The target is an AAA family ATPase from Gammaproteobacteria.

Target sequence: MKILYIVRGPFGTGKTEFANTISENVVSCWDYYARYGKNKYDEKLKSHADEYCRESVLNLMQENVDKIVVTNSFSKNSDLDYFYQISKNHGYDVFSLFMDNKDSTKYKRDAPEDVVLKQIINLKNNIAFHQSF

Starting nanobody, numbered sequentially along the chain: QVQLQESGGGLVQPGGSLRLSCAASGSISDRNSMGWYRQTPGNQRELVATIINGIRIRYADSLKGRFTISRENAENTVYLQMNSLKPEDTAIYYCKYSEFRGSYSTEEYWGQGTQVTVSS

Computed backbone of the complex, before any changes:
């Protein structure tokens, strides 16, 4: 059964750790910062990290991988548009999951506090059914 | 255009090892995926291993632990180290290169293949 799980939430909420309990096929946008950003959030790398996620998920779908998980903040509903479109094109069902663990220190990421707060604010304003039409 | 040159195949006894290499040349994208597939007569090509965007590695589940994919920085060359080879690993091994075309599609290129034969 072809499924895409979209795990959304602020940095540091354990998205990737949770995602690994669902499938081995996890695309974490943080992997780009780990590889090219010294494991720290860098605003100048954000567009590249987001593109890495989109391209990696597309590649997995083209290989007909059954369960794919993608993790990023996904703080605006428009951030999901690409993933709903490629899921439709490749016959994947989509489940969007929100991580409500913002106060944990166990999964802390090296990201500026104002970036995390902006993600929280955006998510508060954007939790709704995805408008895919 | 992208050209792929595989090498490293051959005849090996069960339990042996081989290292395949694939060099990509021509108009190489900064963002690409390279990997290995294999094919036996009468069957479709199947994944062996791939490196997506130089970051994410994926293996066929049955081959984890025996096969290792790696990539040389700057040289657009991907390697497959095959250890503990078994007769069922006998196949033609193909290098695949893919690059992203816009946001929603890829363009794929395949090598000519290199024969691996595991036989006593």
């Amino acid at each position: 059964m072809k499924i895409l799980y979209i795990v959304r939430g602020p940095f540091g909420t354990g998205k990737t750790e949770f995602a690994n309990t669902i499938s081995e096929n996890v695309v974490s946008c943080w992997d780009y910062y780990a590889r090219y950003g010294k494991n720290k959030y860098d605003e100048k790398l954000k567009s590249h990290a987001d593109e890495y996620c989109r391209e990696s998920v597309l590649n997995l779908m083209q290989e007909n991988v059954d369960k794919i998980v993608v993790t990023n903040s996904f703080s605006k509903n428009s951030d999901l548009d690409y993933f709903y479109q490629i899921s439709k094109n490749h016959g994947y069902d989509v489940f969007s999951l929100f991580m409500d663990n913002k106060d944990s220190t166990k999964y802390k990421r090296d990201a500026p506090e104002d970036v995390v707060l902006k993600q929280i604010i955006n998510l508060k304003n954007n939790i709704a059914f995805h408008q895919s039409f | 255009q992208v050209q792929l040159q595989e090498s490293g195949g051959g005849l090996v006894q069960p339990g042996g090892s081989l290292r395949l290499s694939c060099a990509a040349s021509g108009s190489i994208s900064d963002r690409n995926s390279m990997g290995w597939y294999r094919q036996t007569p009468g069957n479709q090509r199947e994944l062996v291993a791939t490196i997506i965007n130089g970051i994410r590695i994926r293996y066929a589940d049955s081959l984890k632990g025996r096969f290792t994919i790696s990539r040389e920085n700057a040289e657009n060359t991907v390697y497959l180290q095959m250890n503990s080879l078994k007769p069922e690993d006998t196949a033609i091994y193909y290098c695949k290169y893919s690059e992203f075309r816009g946001s929603y599609s890829t363009e794929e290129y395949w090598g000519q293949g290199t024969q691996v034969t595991v036989s006593s």

All structures and binding outcomes described here come from computation, not from measurement.

## Candidate 1: T106I

T106, in the binder's CDR3, hydrogen-bonds to target Q62. The predicted effect of T106I is a tighter hold on the target, and this candidate becomes the incumbent. I106 rests against target L58 and N59, while binder R58 gains a hydrogen bond to target N25. Covering the nonpolar L58 is probably worth more than the lost polar bond.

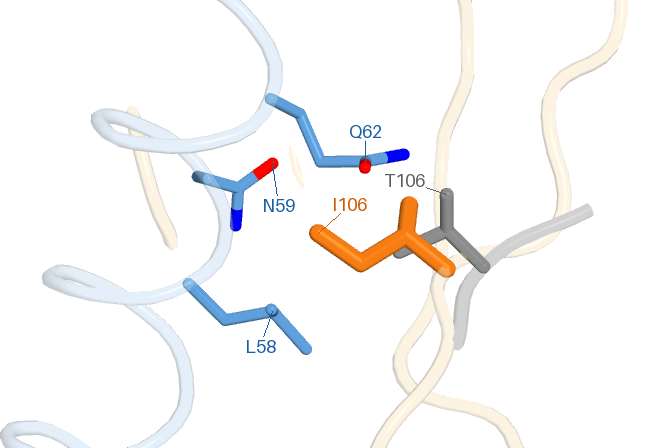
T106I beside target L58, N59 and Q62, with the old side chain gray, the new one orange and target residues blue. Dashes in these pictures mark polar contacts in a single prediction; the discussion ignores those that don't recur across predictions.

## Candidate 2: G54A/S103Y

Binder G54 and S103 make backbone hydrogen bonds to target R35 and Y82, respectively. With G54A/S103Y, the binder is expected to be on par with the incumbent, which stays. A54 loses its bond and only grazes target R35 and Y36. Y103 keeps the bond to Y82, but its ring finds no new contact, which may explain why it brings no apparent gain.

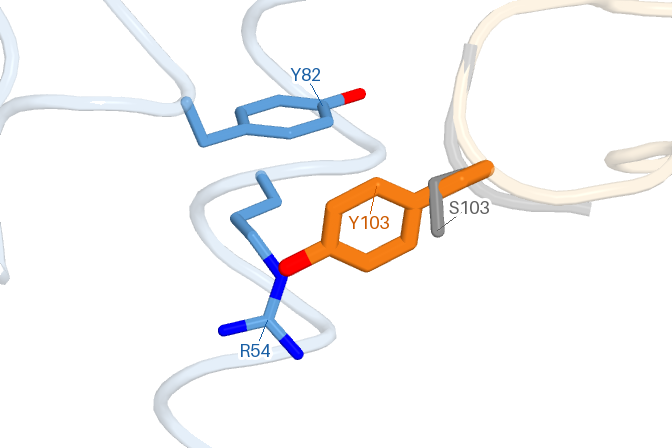
S103Y with target R54 and Y82.

## Candidate 3: R31E

R31 in CDR1 forms salt bridges with target E51 and E55. With R31E, predicted binding goes down, and the swap is dropped. Both bridges disappear and E31 sits near E55, so repulsion has probably replaced attraction.

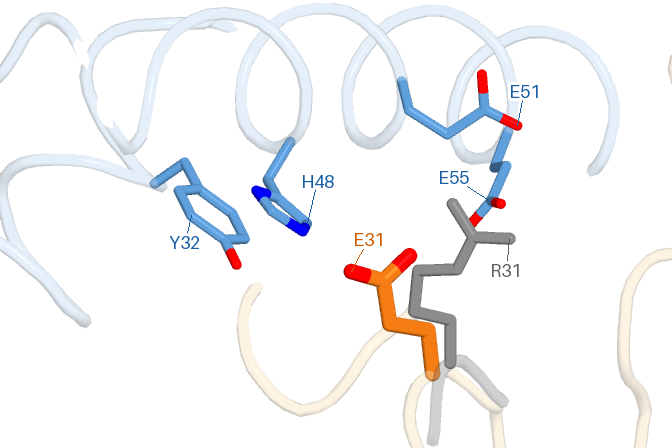
R31E with target Y32, H48, E51 and E55.

## Candidate 4: S33Q/I55V

Binder S33 brushes target N59, while I55 in CDR2 nestles among target D31, Y32, R35, Y36 and Y52. S33Q/I55V loosens the modelled hold, and the incumbent stands. Q33 lies against N59 and binder N53 gains a backbone hydrogen bond to Y36, but V55 no longer reaches Y32 and binder I52 loses target L60. The lost packing may outweigh the gains, though this pair cannot assign blame.

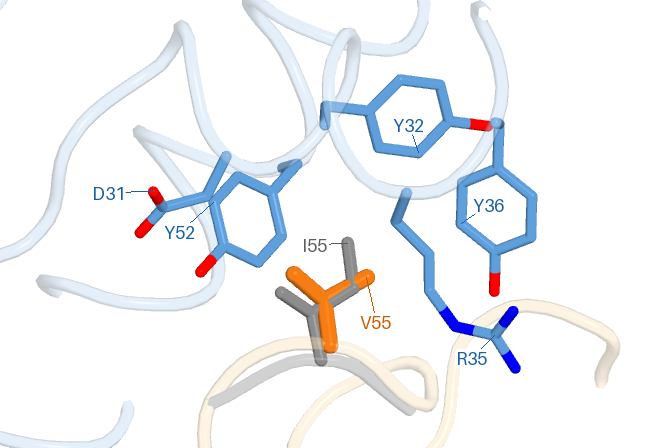
I55V with target D31, Y32, R35, Y36 and Y52.

## Candidate 5: R31H/S103R

Binder R31 bridges to target E51 and E55, and binder S103 has a backbone hydrogen bond to target Y82. With R31H/S103R, the binder is predicted to be tighter than the incumbent, and both swaps carry forward. H31 touches both glutamates and hydrogen-bonds to E55. R103 keeps the backbone bond and leans on Y82, despite approaching the like charge of target R54. The added packing may help, but neither swap is tested alone.

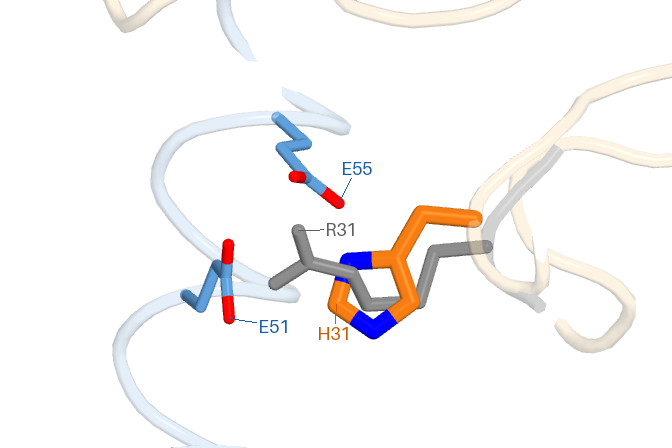
R31H with target E51 and E55.

## Candidate 6: N32D

N32 in CDR1 has no lasting contact with the target. With N32D, computed binding stays put, and the swap is not kept. D32 finds no steady partner either, which probably explains the indifference, although binder S33 gains a hydrogen bond to target N59.

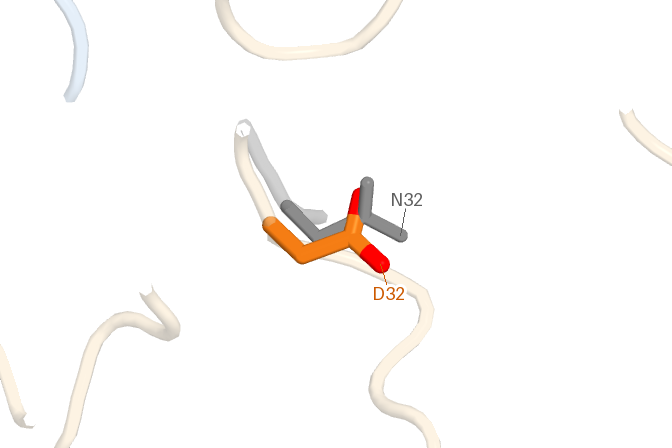
N32D, with no target residue near enough to draw.

## Candidate 7: I55V

In the incumbent, binder I55 sits against target Y32, R35, Y36 and Y52. The predicted effect of I55V alone is a looser hold, so isoleucine stays. V55 touches target D31 but again loses Y32. This tyrosine-rich patch appears to need isoleucine's extra carbon, and I55V may be enough to account for candidate 4.

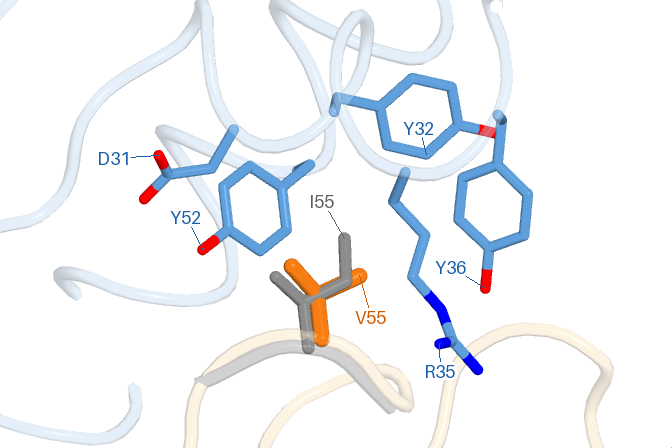
I55V among target D31, Y32, R35, Y36 and Y52.

## Candidate 8: S33G/R58K

Binder S33 lightly touches target N59, and R58 in CDR2 lies against target L60. With S33G/R58K, the binder is expected to be looser than the incumbent and is set aside. G33 has no steady contact, and K58 trades L60 for a hydrogen bond to target N25. Binder R56 picks up L60 but loses its bond to the backbone of target E24, while binder N53 gains a backbone bond to target Y36. This reshuffling of CDR2 may be the cost, as may glycine's flexibility.

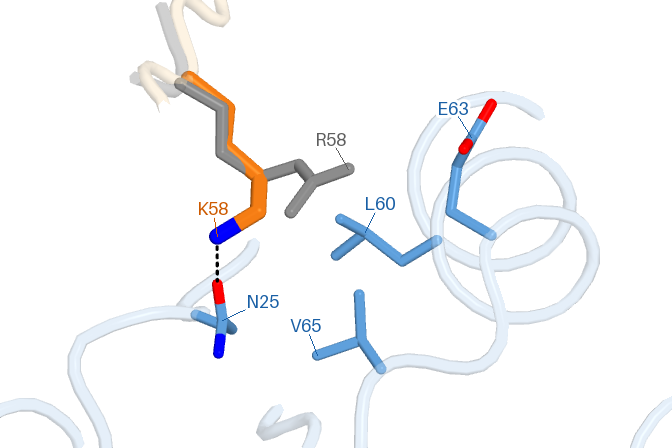
R58K with target N25, L60, E63 and V65.

## Candidate 9: I52Y/I106N

Binder I52 covers target S56, N59 and L60, and binder I106 covers target L58, N59 and Q62. With I52Y/I106N, predicted binding falls sharply, and neither swap is kept. Binder Y52 loses S56 and hydrogen-bonds to target E63, while N106 retains L58 and bonds to N59 and Q62. Further hydrogen bonds appear elsewhere, but binder H31 loses target E51 and E55 altogether. The new polar bonds seem a poor substitute for a close nonpolar fit along this helix.

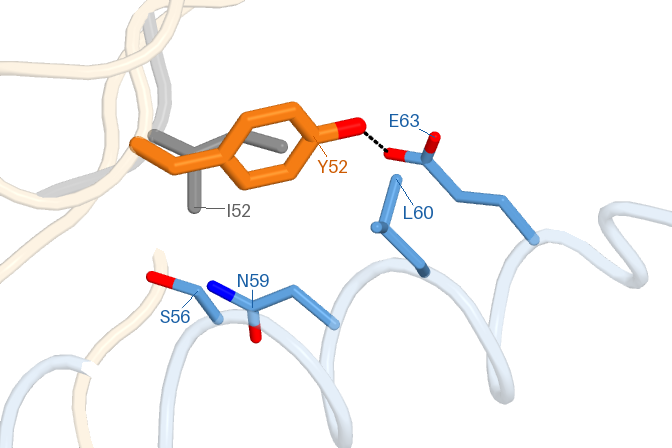
I52Y with target S56, N59, L60 and E63.

## Candidate 10: S33Y/I52K

Binder S33 skims target N59, which binder I52 contacts along with target S56 and L60. S33Y/I52K makes the predicted hold far looser, and the incumbent remains. The binder cannot be placed reliably, so there are no contacts to explain the loss. Crowding by the tyrosine and burial of the lysine's charge are both plausible.

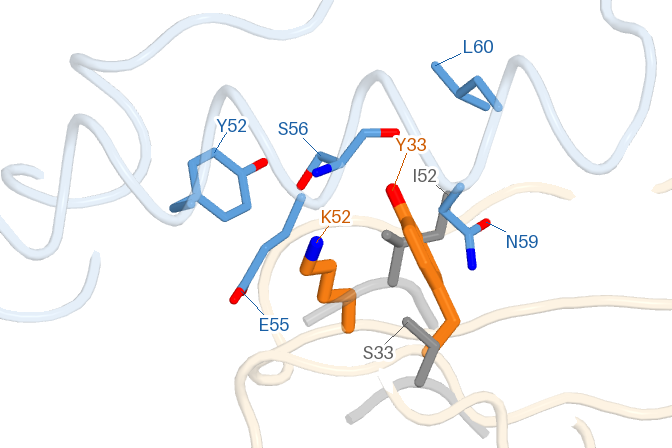
S33Y/I52K laid onto the earlier design's pose, with target Y52, E55, S56, N59 and L60.

## Candidate 11: R56K/F100P

Binder R56 hydrogen-bonds to the backbone of target E24 and V26, and F100 in CDR3 rests on target E55 and L58. With R56K/F100P, the binder is predicted to be tighter than the incumbent and replaces it. K56 keeps both bonds, P100 touches only E55, and binder N53 loses its hydrogen bond to E55. The contacts do not explain the gain. Proline may stiffen CDR3 in a useful shape, but its effect is not isolated.

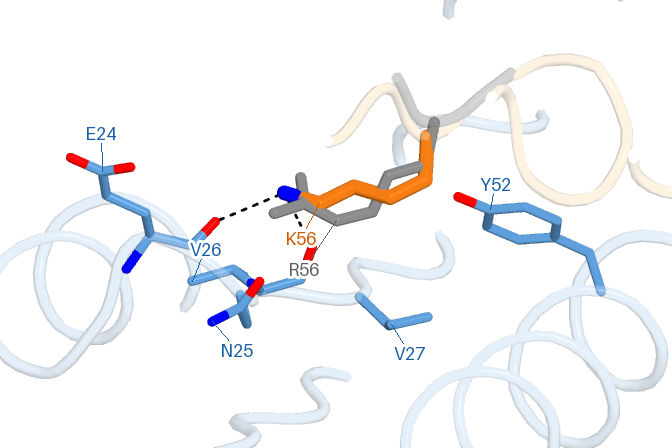
R56K with target E24, N25, V26, V27 and Y52.

## Candidate 12: I52T/S98R

Binder I52 lies across target S56, N59 and L60, and S98 in CDR3 hydrogen-bonds to the same N59. With I52T/S98R, computed binding drops steeply, and the pair is discarded. No trustworthy bound arrangement emerges. Threonine may offer too little nonpolar surface, or arginine may not fit where serine does.

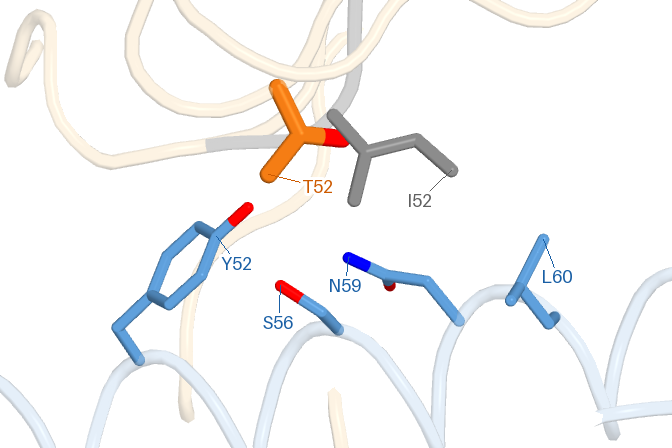
I52T with target Y52, S56, N59 and L60.

## Candidate 13: I52L

Binder I52, against target S56, N59 and L60, is now swapped alone. I52L leaves the modelled hold neither tighter nor looser, and isoleucine is retained. L52 gives up S56 but keeps N59 and L60, suggesting that an aliphatic side chain of the same size preserves the packing that matters.

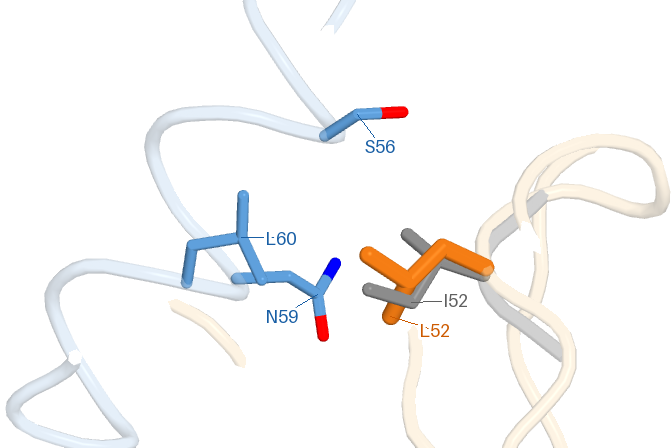
I52L with target S56, N59 and L60.

## Candidate 14: H31R/I106F

Binder H31 touches target E51 and hydrogen-bonds to E55, while binder I106 meets target L58, N59 and Q62. With H31R/I106F, predicted binding is on par with the incumbent, which stays. R31 restores both salt bridges, and F106 keeps isoleucine's partners and adds E55. Binder N73 gains a hydrogen bond to target R35, but binder R58 and S98 lose target L60 and N59, respectively. Gains and losses may cancel.

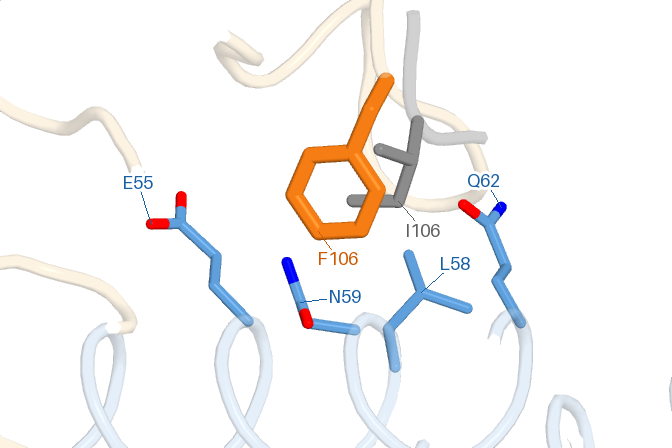
I106F with target E55, L58, N59 and Q62.

## Candidate 15: H31R/R103S

This pair undoes candidate 5, replacing binder H31 at target E51 and E55, and binder R103 at target Y82. With H31R/R103S, expected binding stays put, as does the incumbent. R31 regains its salt bridges. S103 keeps the backbone bond but sheds both the packing against Y82 and the charge near target R54. The earlier advantage may depend on the surrounding sequence, which now includes R56K/F100P; the contacts do not settle it.

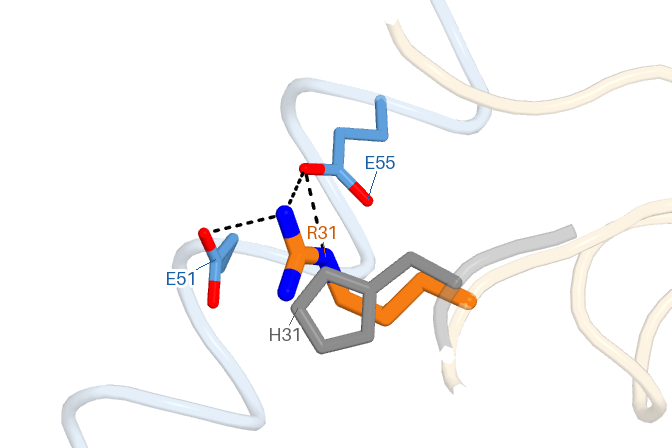
H31R with target E51 and E55.

## Candidate 16: S33D/I52V

Binder S33 just reaches target N59, and binder I52 spans target S56, N59 and L60. The predicted effect of S33D/I52V is a far looser hold, and it is not adopted. D33 hydrogen-bonds to N59, but V52 touches only S56. Binder R58 gains a salt bridge to target E63, while binder K56 loses its bond to the backbone of target E24. Valine is probably too short to cover L60, though a new carboxylate on this acidic face may also hurt.

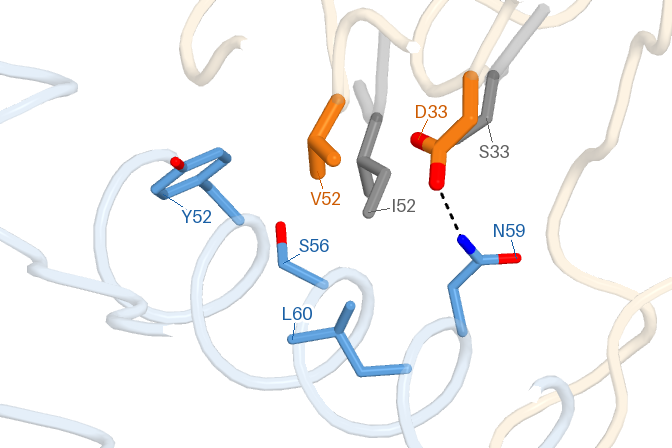
S33D/I52V with target Y52, S56, N59 and L60.

## What the predictions favor

The best design is candidate 11, which carries R31H/R56K/F100P/S103R/T106I. It is predicted to bind far better than the starting nanobody, with a confidently modelled interface.

Final sequence: QVQLQESGGGLVQPGGSLRLSCAASGSISDHNSMGWYRQTPGNQRELVATIINGIKIRYADSLKGRFTISRENAENTVYLQMNSLKPEDTAIYYCKYSEPRGRYSIEEYWGQGTQVTVSS

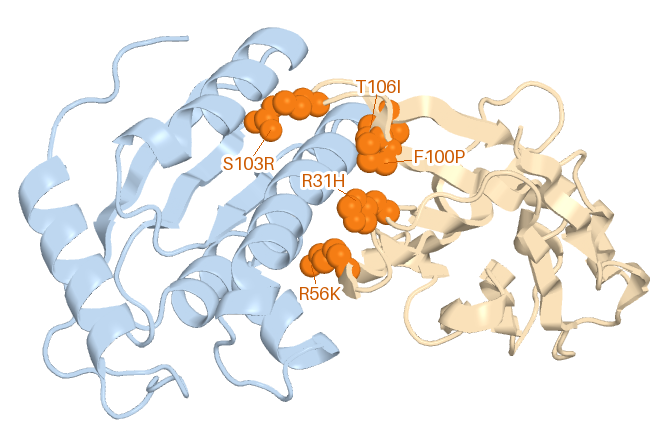
The final complex, with the target pale blue, the binder pale orange and side chains that differ from the start as orange spheres.

The predictions favor nonpolar side chains of sufficient reach at three binder positions. Position 52 takes isoleucine or leucine against target N59 and L60. Position 55 prefers isoleucine to valine among target Y32, Y36 and Y52. Position 106 prefers isoleucine to threonine beside target L58, and phenylalanine is tolerated in the one pairing tried.

Around these, binder position 31 suits histidine or arginine facing target E51 and E55. Binder K56 and P100 are favored as a pair, whereas the case for R103 is uncertain. Binder Y37 and K96 engage target E63, and binder Y104 covers target Y82, Q85 and I86, though no swap tests them.

The predictions argue against an acid at binder position 31, a shorter side chain at 55, and the pair S33G/R58K. Every large loss involves a smaller, polar, charged or aromatic residue at 52, although always alongside a second swap. On this surface, added hydrogen bonds do not appear to repay lost nonpolar packing.